The target is a PAS fold-4 domain-containing protein from an unclassified Variovorax: MLAYWDSSLLCRFANRAYERWFGVKGSSLFDTSIQDLLGPELFAANEPFIRAALRGVPQEFERLVPHPDGTLRPSLARYLPHVVNGKVLGFVVEVTEVTSLHEEREQLRRRVEDLERQNASLSRSQEALRLALAAMGSP

The starting binder is a nanobody, numbered sequentially along its chain: QVQLVESGGGLVQPRGSLRLSCAASGFKFKFYYISWYRQAPGKEREMVSTISGGGDETNYSDSVKGRFTISRDNAKNTVYLHMNSLKPEDTAVYYCNARNFFQSPWGQGTQVTVSS

Predicted structure:
């Protein structure tokens, strides 16, 4: 489950797993504020983690996530700041369900690999855009 | 404050019909799956039906397929369960549940009794 929130707390990307947890389809989460998504009570509870991520401090914590079968399942939440030249542009939210210790280790290993690939891709895209903009500024 | 309030329960004859309502407040209703569960005396609570936030995905337990219909009105923050062809085994307390990634509040329930 992956989503990206900008420094103004607006959703700029959410994958299909994230959208399915909210029961909406298409791009309906795009440009939605995290305050609107959570409502005032849940936002207040999550605000310390959000503000730490906006200061560039990675966050990792466990939470109970409601499962479709009516149970609460422990999950690992990660807030990963997107920092460019010392400025926090936003953060990535990743959530994975904790199952058994063996499955948990294997899931975490795959998640780290996926995140590393996504960060590298984002960094390459940002660098390519920076170079393109610099080239356009040299007429 | 998050609230879910069920209504529309009551006593009904076999093969009759009933409409339950679940009114929601205190959260962004369109971002929640809404489900109906029921619990008969001495039995576990069981899922009856679920509807997605946008209303385009619905699911039903096998015991109610073809007889019950779930719908939602996001403008009124309300979900309905239309129950047709009711049977004595449908007698239970019916609960409304809203669910997304962050929370899963429950209503207090409404009694449905189908006379034998």
């Amino acid at each position: 489950m992956l989503a990206y929130w900008d420094s103004s707390l607006l959703c700029r990307f959410a994958n299909r797993a994230y959208e399915r947890w909210f029961g909406v389809k298409g791009s309906s989460l795009f440009d939605t504020s995290i305050q609107d998504l959570l409502g005032p009570e849940l936002f207040a509870a999550n605000e310390p983690f959000i503000r730490a991520a906006l200061r560039g401090v990675p966050q990792e914590f466990e939470r109970l996530v409601p499962h479709p079968d009516g149970t609460l399942r422990p999950s690992l939440a990660r807030y990963l700041p997107h920092v460019v030249n010392g400025k926090v542009l936003g953060f990535v939210v990743e959530v994975t369900e904790v199952t058994s210790l063996h499955e948990e280790r294997e899931q975490l290993r795959r998640r780290v690999e996926d995140l590393e690939r996504q960060n590298a891709s984002l960094s390459r895209s940002q660098e390519a855009l920076r170079l393109a903009l610099a080239a356009m500024g040299s007429p | 404050q998050v609230q879910l309030v069920e209504s529309g329960g009551g006593l009904v004859q076999p093969r009759g019909s009933l409409r339950l309502s679940c009114a929601a407040s205190g959260f962004k209703f369109k971002f929640y799956y809404i489900s109906w569960y029921r619990q008969a005396p001495g039995k576990e609570r069981e899922m009856v039906s679920t509807i997605s936030g946008g209303g385009d995905e619905t699911n039903y337990s096998d015991s109610v397929k073809g007889r019950f219909t779930i719908s939602r009105d996001n403008a009124k923050n309300t979900v309905y369960l239309h129950m047709n062809s009711l049977k004595p085994e449908d007698t239970a307390v019916y609960y409304c549940n809203a669910r997304n990634f962050f929370q899963s509040p429950w209503g207090q329930g409404t009694q449905v009794t189908v006379s034998s």

All structures and binding outcomes here are computed predictions, not measurements.

## Design 1: K30S/F31L

With K30S/F31L in CDR1, association is predicted to be less favorable than for the starting nanobody, our first incumbent. The substitutions remove a positive charge and an aromatic ring. Neither binder can be placed reliably on the target, so contacts cannot explain the difference.

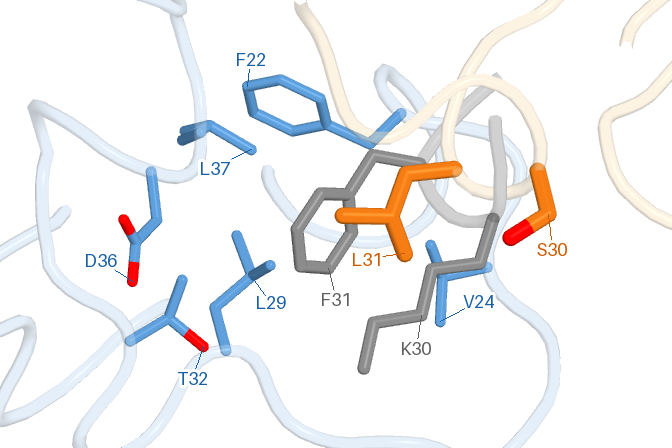
K30S/F31L near target Phe22, Leu29, Thr32 and Leu37, with old side chains gray, new ones orange and target residues blue. Here and below, any dashes link polar atoms that lie close in one sampled model; the text follows the consensus of the predictions, so the two can differ.

## Design 2: K30M/Q103E

The K30M/Q103E variant is predicted to perform worse than the incumbent. CDR1 loses a positive charge and CDR3 gains a negative one, but the binding geometry remains uncertain and neither change can be singled out.

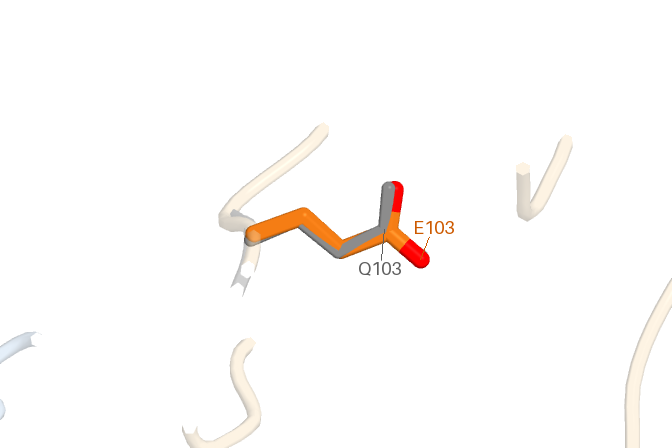
Q103E, with the old binder laid onto the new pose and no target residue close enough to draw.

## Design 3: Y33N

For Y33N, predicted affinity declines. A small amide replaces a large aromatic side chain in CDR1. That may remove useful packing surface, though there is no dependable pose to confirm it.

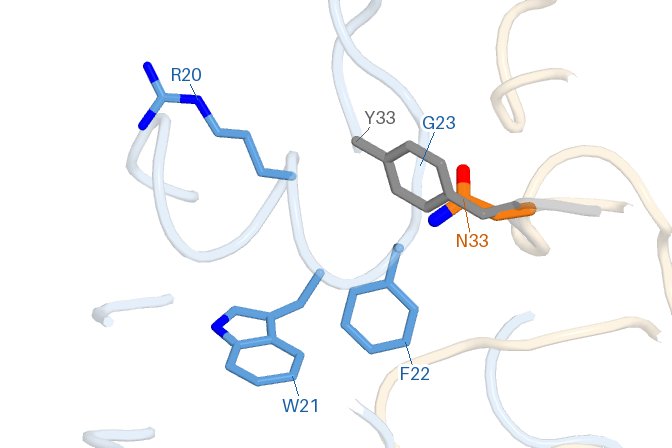
Y33N beside target Arg20, Trp21, Phe22 and Gly23.

## Design 4: S52R/F102Y

Relative to the incumbent, S52R/F102Y weakens the predicted interaction. It puts a long, charged side chain in CDR2 and adds a hydroxyl to a CDR3 ring. The placement is again too uncertain to interpret, and the starting sequence stays.

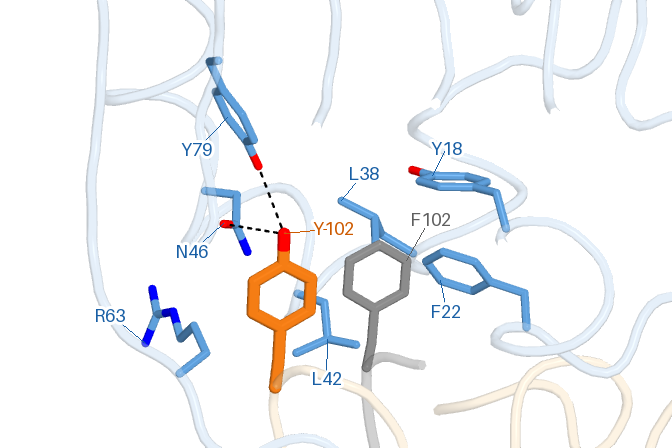
F102Y among target Phe22, Leu38, Leu42 and Arg63.

## Design 5: G54D

Predicted binding improves after G54D, and the nanobody now takes a well-defined position. In CDR2, Asp54 makes a backbone-to-backbone hydrogen bond with target Gly23 and also bonds to the backbone of target Lys25. Aspartate is less flexible than glycine and may steady CDR2 against this target loop. G54D is carried forward.

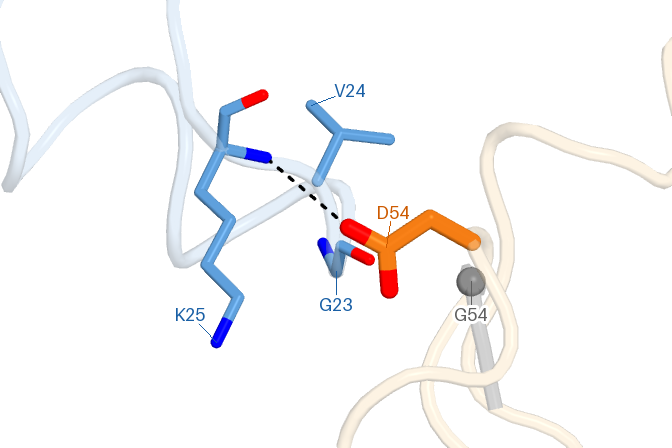
G54D beside target Gly23, Val24 and Lys25.

## Design 6: F31G/R99V

For the binder carrying F31G/R99V, modelled association is strongly disfavored. In the incumbent, Phe31 rests against target Phe22, Leu29, Thr32 and Leu37, while Arg99 in CDR3 lies along target Pro66, His67 and Pro68. Both replacements are much smaller, and the variant has no reliable pose. Lost packing at either site could be responsible.

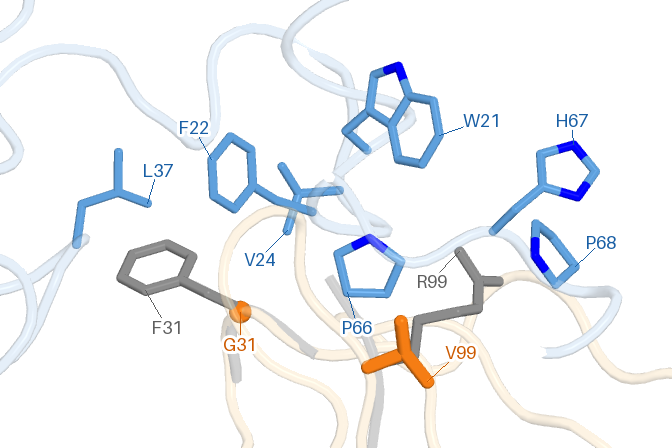
F31G/R99V laid onto the earlier design's pose, near target Phe22, Leu37, Pro66, His67 and Pro68.

## Design 7: R99K/F101L

The R99K/F101L variant is predicted to perform worse than the incumbent. Lys99 keeps the charge but touches only target Pro68, giving up Pro66 and His67. Nearby in CDR3, Phe101 contacts target Met1, Trp21, Phe22, Arg63, Val65 and Val95. Leu101 keeps much of this largely hydrophobic site, but trades target Val95 for Tyr18 and meets Arg63 through a backbone hydrogen bond instead of packing.

Binder Phe31 and Tyr33 gain contacts, yet the design still loses. Even conservative substitutions change shape, which may be what matters here.

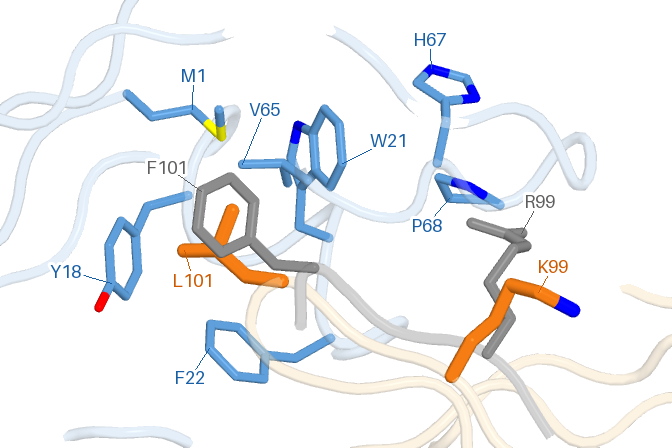
R99K/F101L with target Met1, Tyr18, Trp21, Phe22, Val65 and Pro68.

## Design 8: Y33N/F102W

For Y33N/F102W, predicted affinity declines sharply. The incumbent's Tyr33 hydrogen-bonds to the backbone of target Arg20 and leans on Gly23, while its Phe102 sits among target Phe22, Leu38, Leu42 and Arg63. Asparagine may be too short, or tryptophan too bulky, but the variant cannot be placed well enough to tell.

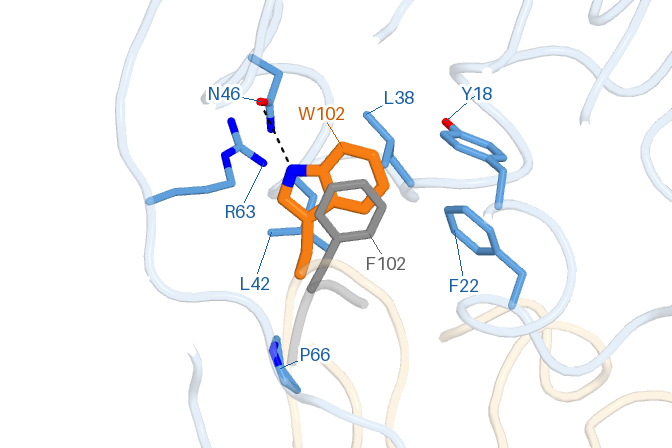
F102W among target Phe22, Leu38, Leu42 and Arg63.

## Design 9: G53S

G53S makes the predicted interaction much weaker than the incumbent's. Gly53 in CDR2 shares a backbone-to-backbone hydrogen bond with target Gly23, and with serine the pose becomes uncertain. Serine can make the same backbone bond, so the contacts do not explain the loss in this sequence.

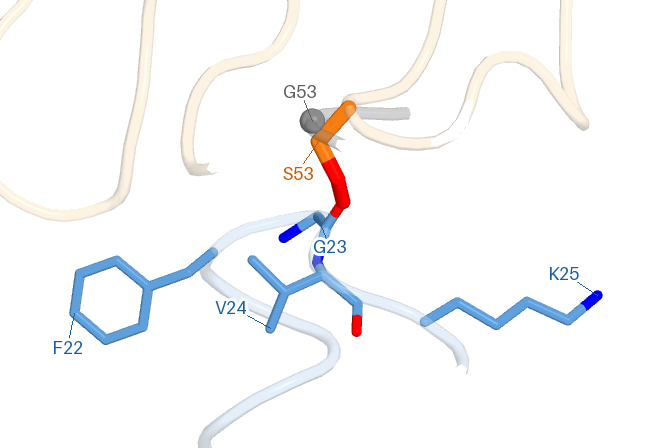
G53S beside target Phe22, Gly23, Val24 and Lys25.

## Design 10: R99Y

Predicted binding deteriorates greatly after R99Y, and no trustworthy pose remains. Because this substitution comes alone, it shows that position 99 matters in its own right. Arginine's long, flexible side chain may follow target Pro66, His67 and Pro68 in a way that a rigid ring cannot.

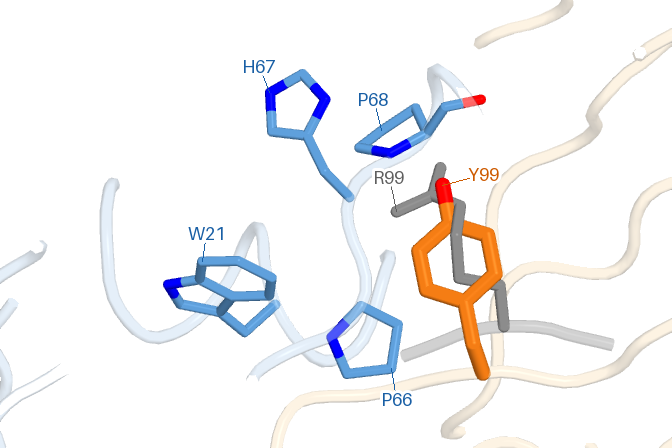
R99Y near target Trp21, Pro66, His67 and Pro68.

## Design 11: F101Q

With F101Q, computed association is disfavored relative to the incumbent, and the binder's placement becomes unclear. A polar amide replaces the ring that lies against target Met1, Trp21, Phe22, Val65 and Val95. Glutamine is probably a poor match for such nonpolar neighbors, since burying it means giving up hydrogen bonds to water.

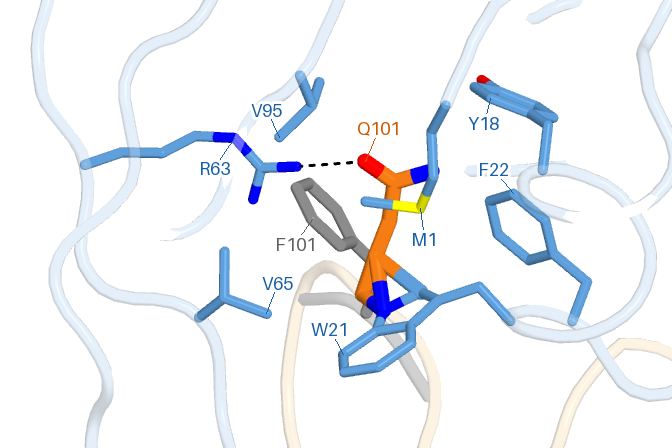
F101Q among target Met1, Trp21, Phe22, Val65 and Val95.

## Design 12: F31L/D56V

The F31L/D56V variant is predicted to perform far worse than the incumbent. It removes the Phe31 ring from the patch around target Leu29 and Leu37, and the CDR2 Asp56 charge from beside target Lys25. Poorer packing or lost electrostatic attraction could each contribute, but the variant gives no dependable geometry to inspect.

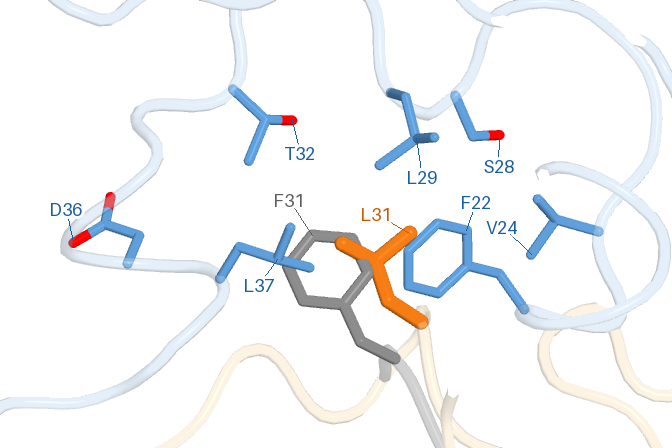
F31L near target Phe22, Leu29, Thr32 and Leu37.

## Design 13: K28S/F102Y

For K28S/F102Y, predicted affinity improves greatly. In CDR1, Lys28 only rests against target Asp36, whereas Ser28 hydrogen-bonds to the backbones of target Asp36 and Gly39. Tyr102 keeps phenylalanine's target partners, Phe22, Leu38, Leu42 and Arg63, and binder Phe31 gains contact with target Val24.

A short polar side chain may let CDR1 settle against the end of the target helix, although the credit cannot be divided between the substitutions. Both join G54D in the new incumbent.

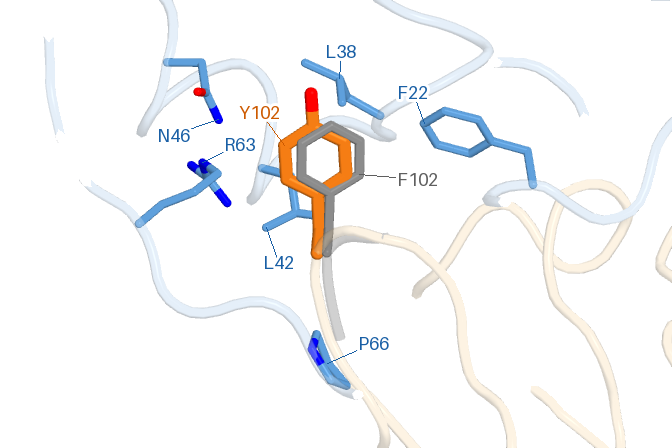
F102Y with target Phe22, Leu38, Leu42, Asn46 and Arg63.

## Design 14: D54S/Y102W

Relative to the new incumbent, D54S/Y102W makes the modelled interaction far weaker. Ser54 keeps the backbone bond to target Gly23 but loses the bond to Lys25. Trp102 touches the same residues as tyrosine.

Elsewhere, Ser28 loses its bond to target Gly39, and Phe101 no longer meets target Arg63. New contacts, including a salt bridge from binder Glu57 to target Arg20, do not compensate. The larger ring may shift the binder, or serine may anchor CDR2 less well.

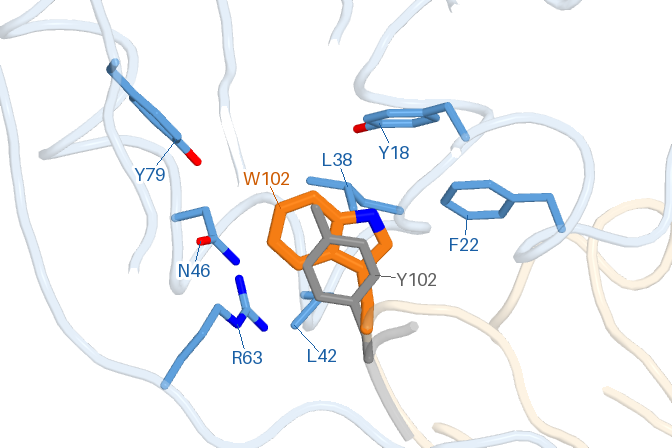
Y102W among target Phe22, Leu38, Leu42 and Arg63.

## Design 15: G53S/F101M

Predicted binding remains comparable after G53S/F101M. Ser53 keeps the backbone bond to target Gly23, presses against that residue and adds a bond to the backbone of target Phe22. Met101 stays in the hydrophobic site, gaining target Tyr18 but losing Trp21 and Arg63.

Binder Glu57 gains a salt bridge to target Lys25, while Phe31 loses target Phe22 and Val24, and Asp54 loses its bond to target Gly23. Gains and losses may cancel. The incumbent stays.

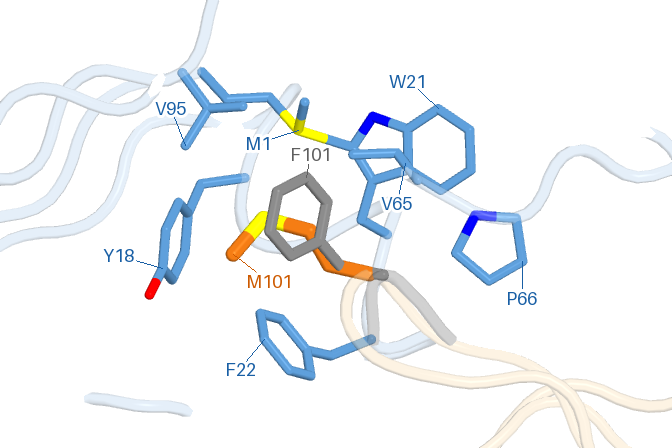
F101M among target Met1, Tyr18, Phe22, Val65 and Val95.

## Design 16: S52N/G53S

For the binder carrying S52N/G53S, predicted association is favored over the incumbent. Ser52 simply touches target Gly23, whereas Asn52 also hydrogen-bonds to its backbone. Ser53 again bonds to the backbones of target Phe22 and Gly23. Binder Asp54 gives up target Gly23 but gains bonds to the backbones of Gly26 and Ser27 and to the Ser27 side chain. Phe31 loses contact with target Val24.

The wider hydrogen-bond network plausibly explains the gain, and both substitutions are kept. G53S alone is very costly in design 9, so its effect appears to depend on the rest of the sequence.

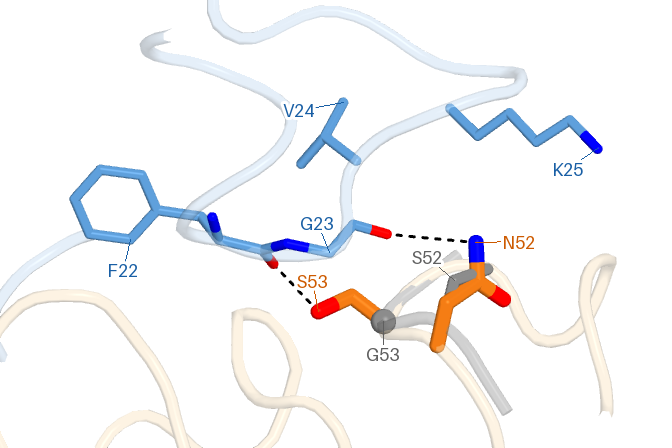
S52N/G53S beside target Phe22, Gly23, Val24 and Lys25.

## What the predictions favor

The best binder is design 16, which carries K28S/S52N/G53S/G54D/F102Y and is predicted to bind far better than the start: QVQLVESGGGLVQPRGSLRLSCAASGFSFKFYYISWYRQAPGKEREMVSTINSDGDETNYSDSVKGRFTISRDNAKNTVYLHMNSLKPEDTAVYYCNARNFYQSPWGQGTQVTVSS

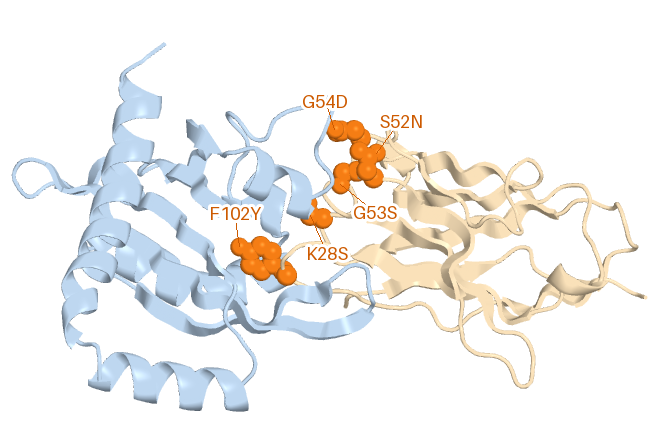
The final complex, with the target pale blue, the binder pale orange and side chains that differ from the start as orange spheres.

The predictions favor aromatic side chains on the hydrophobic surface around target Phe22. Binder Phe101 covers target Met1, Trp21, Phe22, Val65 and Val95, Tyr102 meets target Leu38 and Leu42, and Phe31 lies on target Leu29 and Leu37. Alongside them, Tyr33 reaches the backbone of target Arg20, and arginine is the preferred residue tried at 99, against target Pro66 to Pro68.

They also favor small polar residues where the target offers backbone to bond with. Binder Asn52, Ser53 and Asp54 work along target Phe22 to Ser27, and Ser28 bonds to target Asp36. The CDR2 residues are best kept as a set, together with Ser28 and Tyr102, because Ser53 does not suit every background.

The clearest things to avoid are tyrosine at 99, glutamine at 101 and asparagine at 33, each disfavored alone. Smaller residues at 31 and tryptophan at 102 also fare poorly in the predictions, though only ever tested alongside another substitution.